Biochemist: The target is tubulin-specific chaperone A from Malassezia, or possibly one domain of it: MTEAQKETQQLSIKLGSLRRLSKELDLYGKEAEDQSSKVQQLVAEGADEYDIKKQKEILRDCEQMVPDTRSRLTSVVADLDTFIQGVNKSSQETPAYKEAMEALQQAKLAIQ

The starting minibinder is: MKKKKKKKKKDKKKIEEFLKRFLIYYRRYSADYEEDGLPPTPKEIKRMMRKFFEKYVEPKGSPPFQEEVFDEALEEIIKLLN

Predicted starting complex, target first:
Amino acid sequence: MTEAQKETQQLSIKLGSLRRLSKELDLYGKEAEDQSSKVQQLVAEGADEYDIKKQKEILRDCEQMVPDTRSRLTSVVADLDTFIQGVNKSSQETPAYKEAMEALQQAKLAIQ
Amino acid sequence: MKKKKKKKKKDKKKIEEFLKRFLIYYRRYSADYEEDGLPPTPKEIKRMMRKFFEKYVEPKGSPPFQEEVFDEALEEIIKLLN
């Protein structure tokens, strides 16, 4: 496998990780909002206090997924940013490089 | 004492059945994780297990399962996936 082929393969892997974490960050944010609304509805309905307590525990887990995922995304963005600065010129002519540059810029805006 | 021992044995069978069903579901999902080079974290696995349990084992709003059983199943899943 040539060095350019290895760089392109690594770009694709890092891009996949970045795209998945970006998608999951959005998903987990929505899940935390949905769980918060569920807890509010149960309180308003006068549901059993034990059930409310359990749903609040789930809410705390949901809320933790967001900063944990943001932290992981920040790390993946930094890793890809560093890696892509060091790829040779032949790797810069690939679709993988162009896709990685675009995804990197958008992810940098999303985590600010 | 006899009730407590019988409940523990019943819980172990529930753990085994849960693990078997969850692993089939997880293998389908994990193919995407392996392609991305980013395995799920223990928190992500716990989230997946909770959603699977609510969907296929107990309906929403049912009497709670014991957290100890769930936590033991989580530990076993993490061992199997590492």
């Amino acid at each position: 496998m040539t060095e350019a082929q290895k760089e392109t393969q690594q770009l694709s892997i890092k891009l996949g990780s970045l795209r998945r974490l970006s998608k999951e960050l959005d998903l987990y944010g929505k899940e935390a909002e949905d769980q918060s609304s569920k807890v509010q509805q149960l309180v308003a309905e006068g549901a059993d206090e034990y059930d409310i307590k359990k749903q609040k525990e789930i809410l705390r887990d949901c809320e933790q997924m967001v900063p944990d995922t943001r932290s992981r995304l920040t790390s993946v963005v930094a890793d890809l940013d560093t890696f892509i600065q060091g790829v040779n010129k032949s790797s810069q002519e690939t679709p993988a490089y162009k896709e990685a540059m675009e995804a990197l810029q958008q992810a940098k805006l999303a985590i600010q | 004492m006899k009730k407590k021992k019988k409940k523990k044995k019943k819980d172990k069978k529930k753990i085994e059945e849960f693990l078997k069903r969850f692993l089939i579901y997880y293998r389908r999902y994990s193919a995407d994780y392996e392609e991305d080079g980013l395995p799920p974290t223990p928190k992500e696995i716990k989230r997946m297990m909770r959603k699977f349990f609510e969907k296929y084992v107990e309906p929403k709003g049912s009497p709670p399962f014991q957290e100890e059983v769930f936590d033991e199943a989580l530990e076993e899943i993490i061992k199997l996936l590492n």

Where do they meet?

Structural biologist: On a helical target face, where charged residues such as R20, E31, D61 and R72 surround L21, Y28 and M65. Every structure and outcome here is a model's prediction, untested by experiment.

Biochemist: The first step mutates the binder: L to A at position 38 and R to L at 47. Loop residue L38 touches target S17, R20 and L21, while R47, in helix 2, meets target Y28 and E31.

Structural biologist: The variant ranks far worse, with no reliable docking. Losing a hydrophobic contact, a salt bridge or both could explain it.

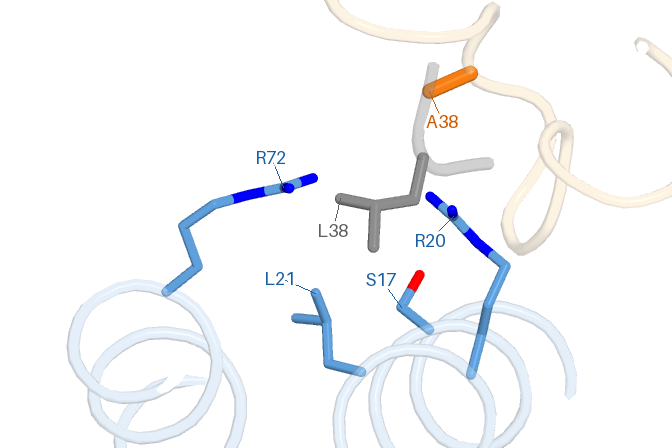
L to A at 38, overlaid on the earlier pose near target S17, R20 and L21, with the old side chain gray, the new orange and target residues blue. Throughout, dashed lines are the polar contacts of just the one model drawn; the text counts only contacts that most of the models share.

Biochemist: Next, Y to D at 33 and T to Y at 41? Y33, in helix 1, contacts target R20 and hydrogen-bonds to E24; T41 touches target R72.

Structural biologist: Binding is predicted to weaken sharply, and the pose is uncertain. Aspartate may repel target E24, though the bulky new tyrosine could also matter.

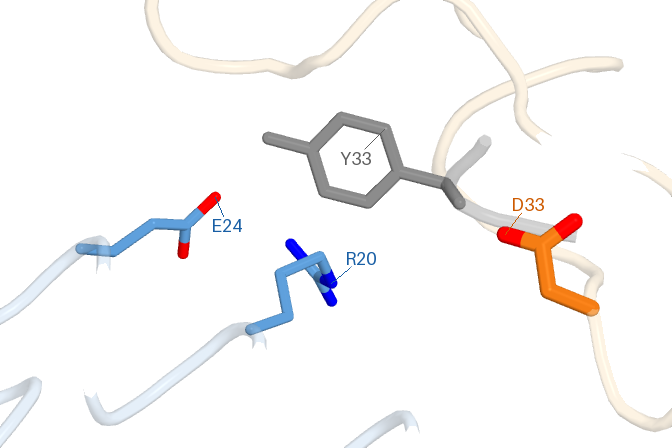
Y to D at 33, overlaid near target R20 and E24.

Biochemist: What about K to L at 43, in helix 2? The lysine forms a salt bridge with target D68.

Structural biologist: That ranks better and becomes the current lead. Leucine nestles against target D61, Q64 and M65, so nonpolar contact apparently outweighs the lost bridge.

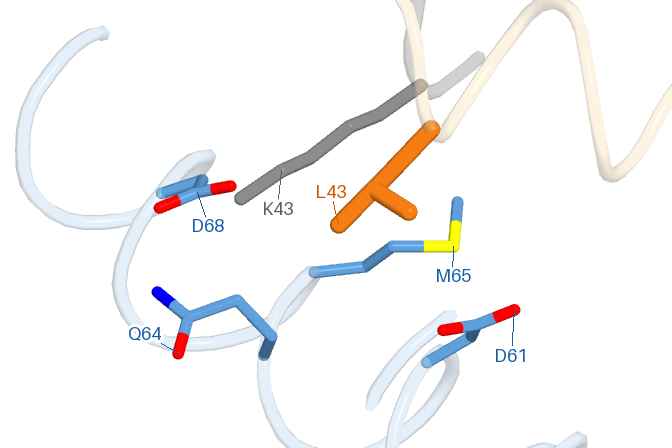
K to L at 43, with target D61, Q64, M65 and D68.

Biochemist: And E to F at 67, in helix 3? The glutamate lies near the target's similarly charged E57.

Structural biologist: The ranking hardly moves, so the lead stays. The ring rests on target K54, but binder R50 loses its bridge to target D61, perhaps cancelling any gain.

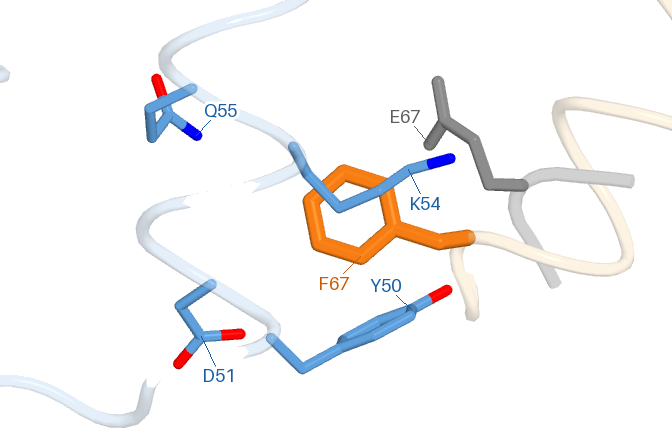
E to F at 67, with target Y50, D51, K54 and Q55.

Biochemist: Now E to M at 44, M to V at 48 and P to K at 64. Only E44 has lasting target contacts: Y28, M65, a bridge to R72 and a close approach to acidic E24.

Structural biologist: This is more likely to bind, by the model, and all three mutations enter the current lead. M44 lies against target M65, K64 reaches target Y50, and V48 makes no stable contact. Relieving repulsion may help, but the credit can't be divided.

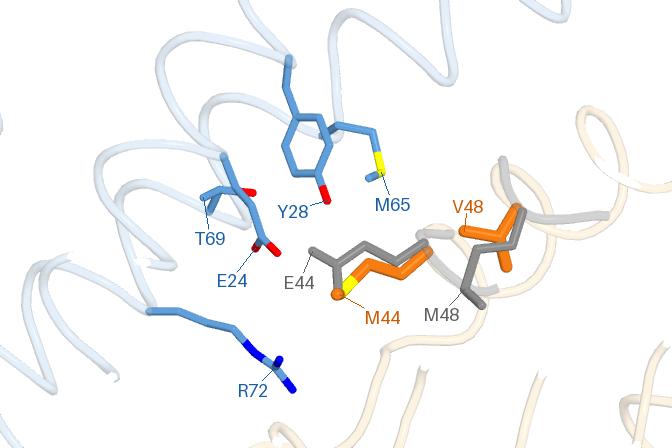
E to M at 44 and M to V at 48, with target E24, Y28, M65 and R72.

Biochemist: Then P to D at 39, K to Q at 51 and E to I at 67? P39's backbone hydrogen-bonds to target R72, while K51 and E67 bridge to target E31 and K54, respectively.

Structural biologist: Together they are predicted to diminish binding. The backbone bond survives and I67 touches target Y50, K53 and K54, but Q51 only grazes target E31. The lost bridges may be the cost.

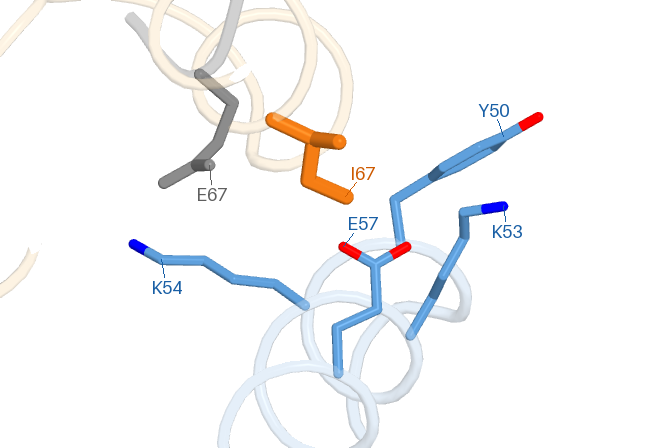
E to I at 67, with target Y50, K53, K54 and E57.

Biochemist: How about D to N at 36, K to H at 46 and R to E at 47? They pair with target R20, D61 and E31, respectively, and D36 also hydrogen-bonds to target S17.

Structural biologist: The result ranks far worse and can't be placed reliably. Putting an acid opposite target E31 is a plausible cause, though all three mutations alter charge.

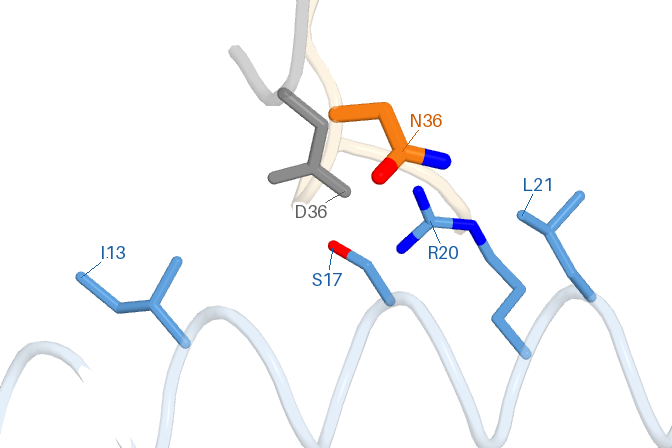
D to N at 36, overlaid near target I13, S17, R20 and L21.

Biochemist: Take K to L at 14, P to E at 42 and M to D at 44. Of these, only M44 consistently touches the target, at M65.

Structural biologist: The model makes this much less likely to bind. D44 bridges to target R72 but leaves M65, and the other two stay uninvolved. A charge may suit this spot less than methionine does.

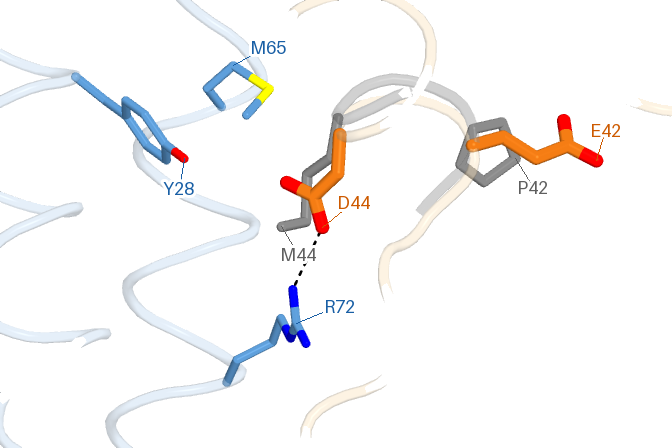
M to D at 44 and P to E at 42, with target Y28, M65 and R72.

Biochemist: What of D to S at 36 and E to Q at 67, which bridge to target R20 and K54?

Structural biologist: Predicted binding is essentially unchanged, and the lead stands. Serine hydrogen-bonds to target R20, while glutamine brushes target Y50 and K54. Neither bridge seems essential.

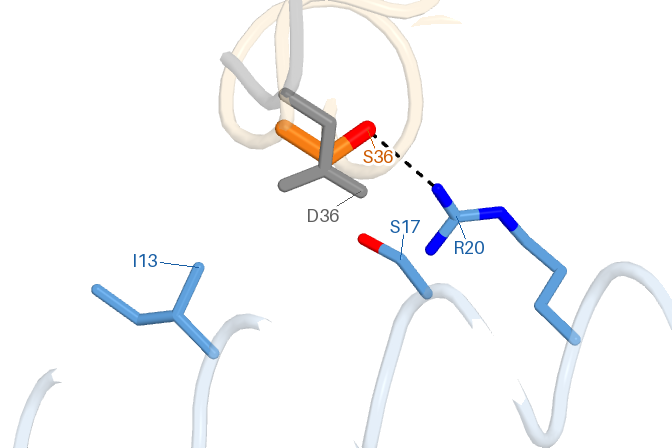
D to S at 36, with target I13, S17 and R20.

Biochemist: Next come Y to M at 33, L to D at 38 and P to W at 40. Y33 holds target R20 and E24, L38 now sits against target R72, and P40 has no regular partner.

Structural biologist: A large drop in binding is predicted. D38 bridges to target R20 and R72, but M33 loses target E24, and W40 adds no contact. The new bridges apparently can't replace the tyrosine, the leucine or both.

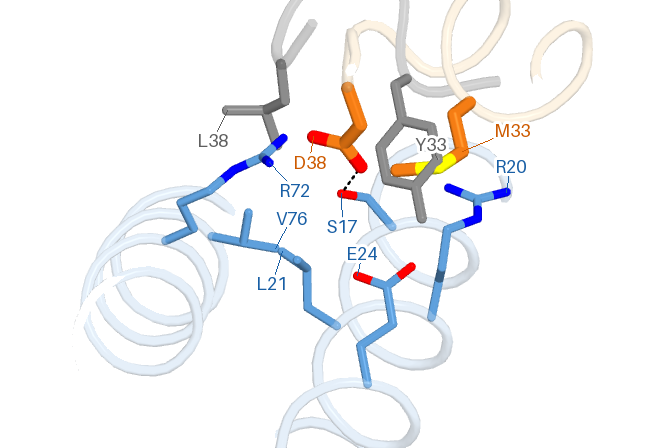
L to D at 38 and Y to M at 33, with target S17, R20, E24 and R72.

Biochemist: And L to I at 38 with E to N at 67? The originals contact target R72 and K54.

Structural biologist: That ranks about level, leaving the lead in place. Isoleucine touches target R20 and L21, and asparagine still meets target K54. A similar hydrophobic side chain seems acceptable at 38.

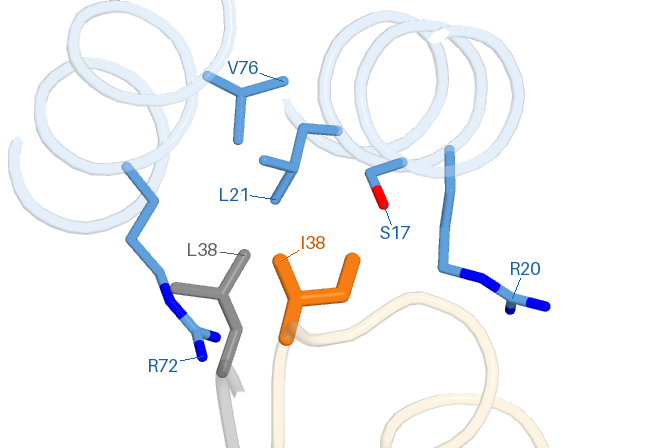
L to I at 38, with target R20, L21, R72 and V76.

Biochemist: Consider D to I at 32, P to L at 40 and K to M at 51. D32 skims target R20, P40 has no lasting contact, and K51 pairs with target E31.

Structural biologist: This ranks worse. Contacts at 32 and 40 change little, while M51 lets go of target E31, making that lost bridge the likeliest cause.

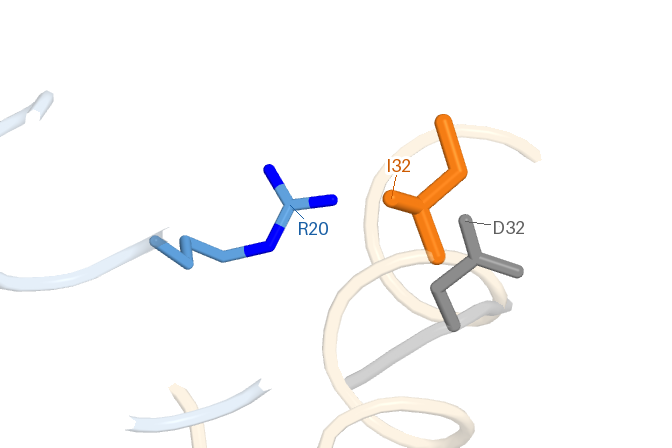
D to I at 32 near target R20, with the old binder overlaid on the new pose.

Biochemist: What about P to Y at 42, which lacks a steady partner, and E to F at 67, which bridges to target K54?

Structural biologist: The pair is predicted to boost binding and joins the current lead. F67 lies against target Y50 and K54, while Y42 makes no persistent contact. Phenylalanine alone was neutral in an earlier background, so the gain may depend on Y42 or the intervening mutations.

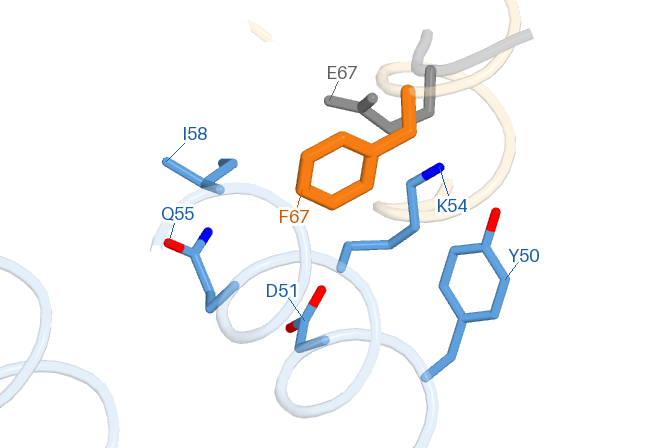
E to F at 67, with target Y50, D51, K54 and I58.

Biochemist: Then L to K at 38 and K to V at 51, whose target partners are R72 and E31?

Structural biologist: It is far less likely to bind, by the model, which finds no dependable arrangement. Lysine may be repelled by the target's arginines, and valine can't form a salt bridge.

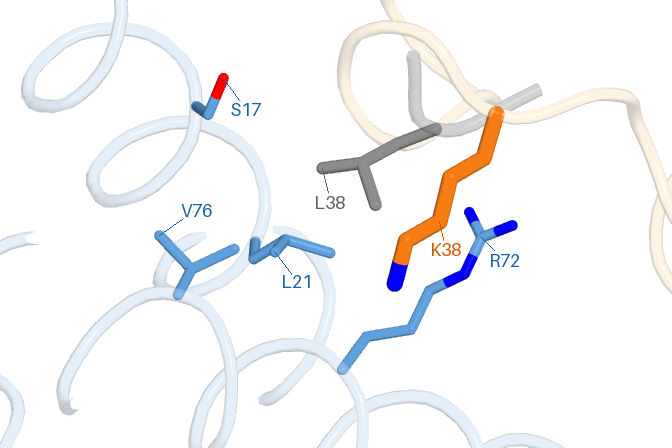
L to K at 38, overlaid near target S17, L21, R72 and V76.

Biochemist: Now P to E at 39, M to V at 44 and R to V at 47. P39 bonds to target R72, M44 touches target M65, and R47 spans target Y28, M65 and E31.

Structural biologist: These are predicted to weaken binding greatly. Positions 39 and 44 keep their partners, but V47 meets target D61 and M65, giving up Y28 and E31. The arginine's reach and charge are probably missed.

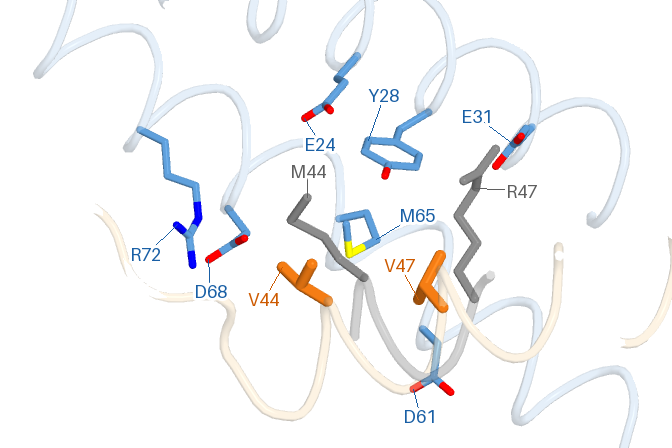
R to V at 47 and M to V at 44, with target Y28, E31, D61 and M65.

Biochemist: And L to Q at 38, K to H at 51 and K to L at 64? Those residues contact target R72, E31 and Y50, respectively.

Structural biologist: The variant ranks far worse, without a trustworthy pose. A polar residue at 38 or the lost charge at 51 would fit earlier steps, though neither is isolated.

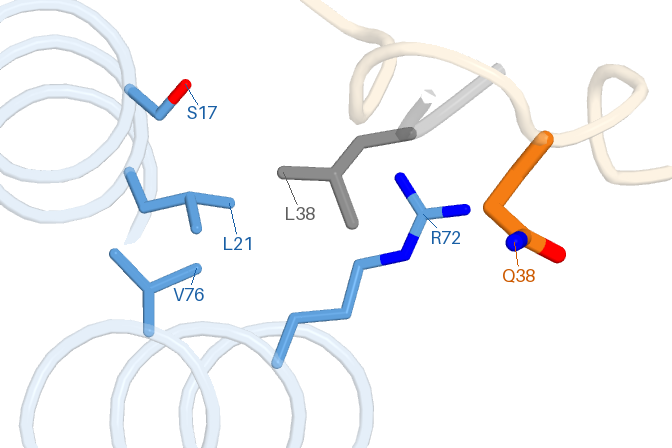
L to Q at 38, overlaid near target S17, L21, R72 and V76.

Biochemist: Which design comes out best?

Structural biologist: The current lead, carrying Y42, L43, M44, V48, K64 and F67. It ranks far better than the start, with a confidently predicted interface: MKKKKKKKKKDKKKIEEFLKRFLIYYRRYSADYEEDGLPPTYLMIKRVMRKFFEKYVEPKGSPKFQFEVFDEALEEIIKLLN

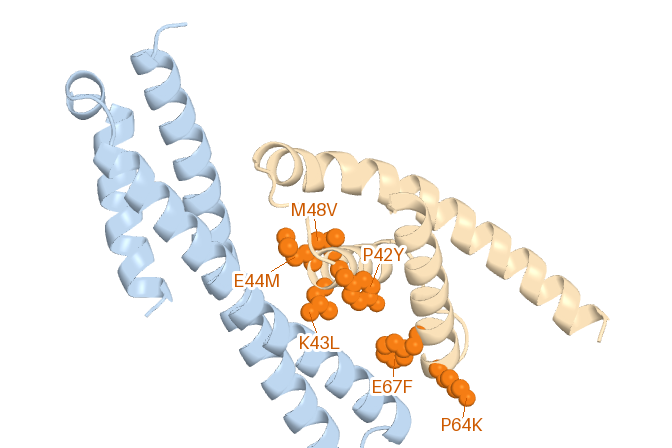
The final complex, with the target pale blue, the binder pale orange and the changed side chains as orange spheres.

Biochemist: So what does this target want?

Structural biologist: The predictions favor nonpolar binder residues at 43 and 44 against target M65, with leucine at 43 the only gain isolated to one mutation. They also favor leucine or isoleucine at 38, tyrosine at 33 for target R20 and E24, and positive R47 and K51 facing target E31. Binder K46 pairs with target D61, while K64 and F67 cover target Y50. Positions 36 and 67 tolerate some neutral polar replacements.

The predictions argue against acids at 33, 44 or 47, small, polar or charged residues at 38, and losing the positive charge at 47 or 51. These warnings come from combined mutations, so each is an inference.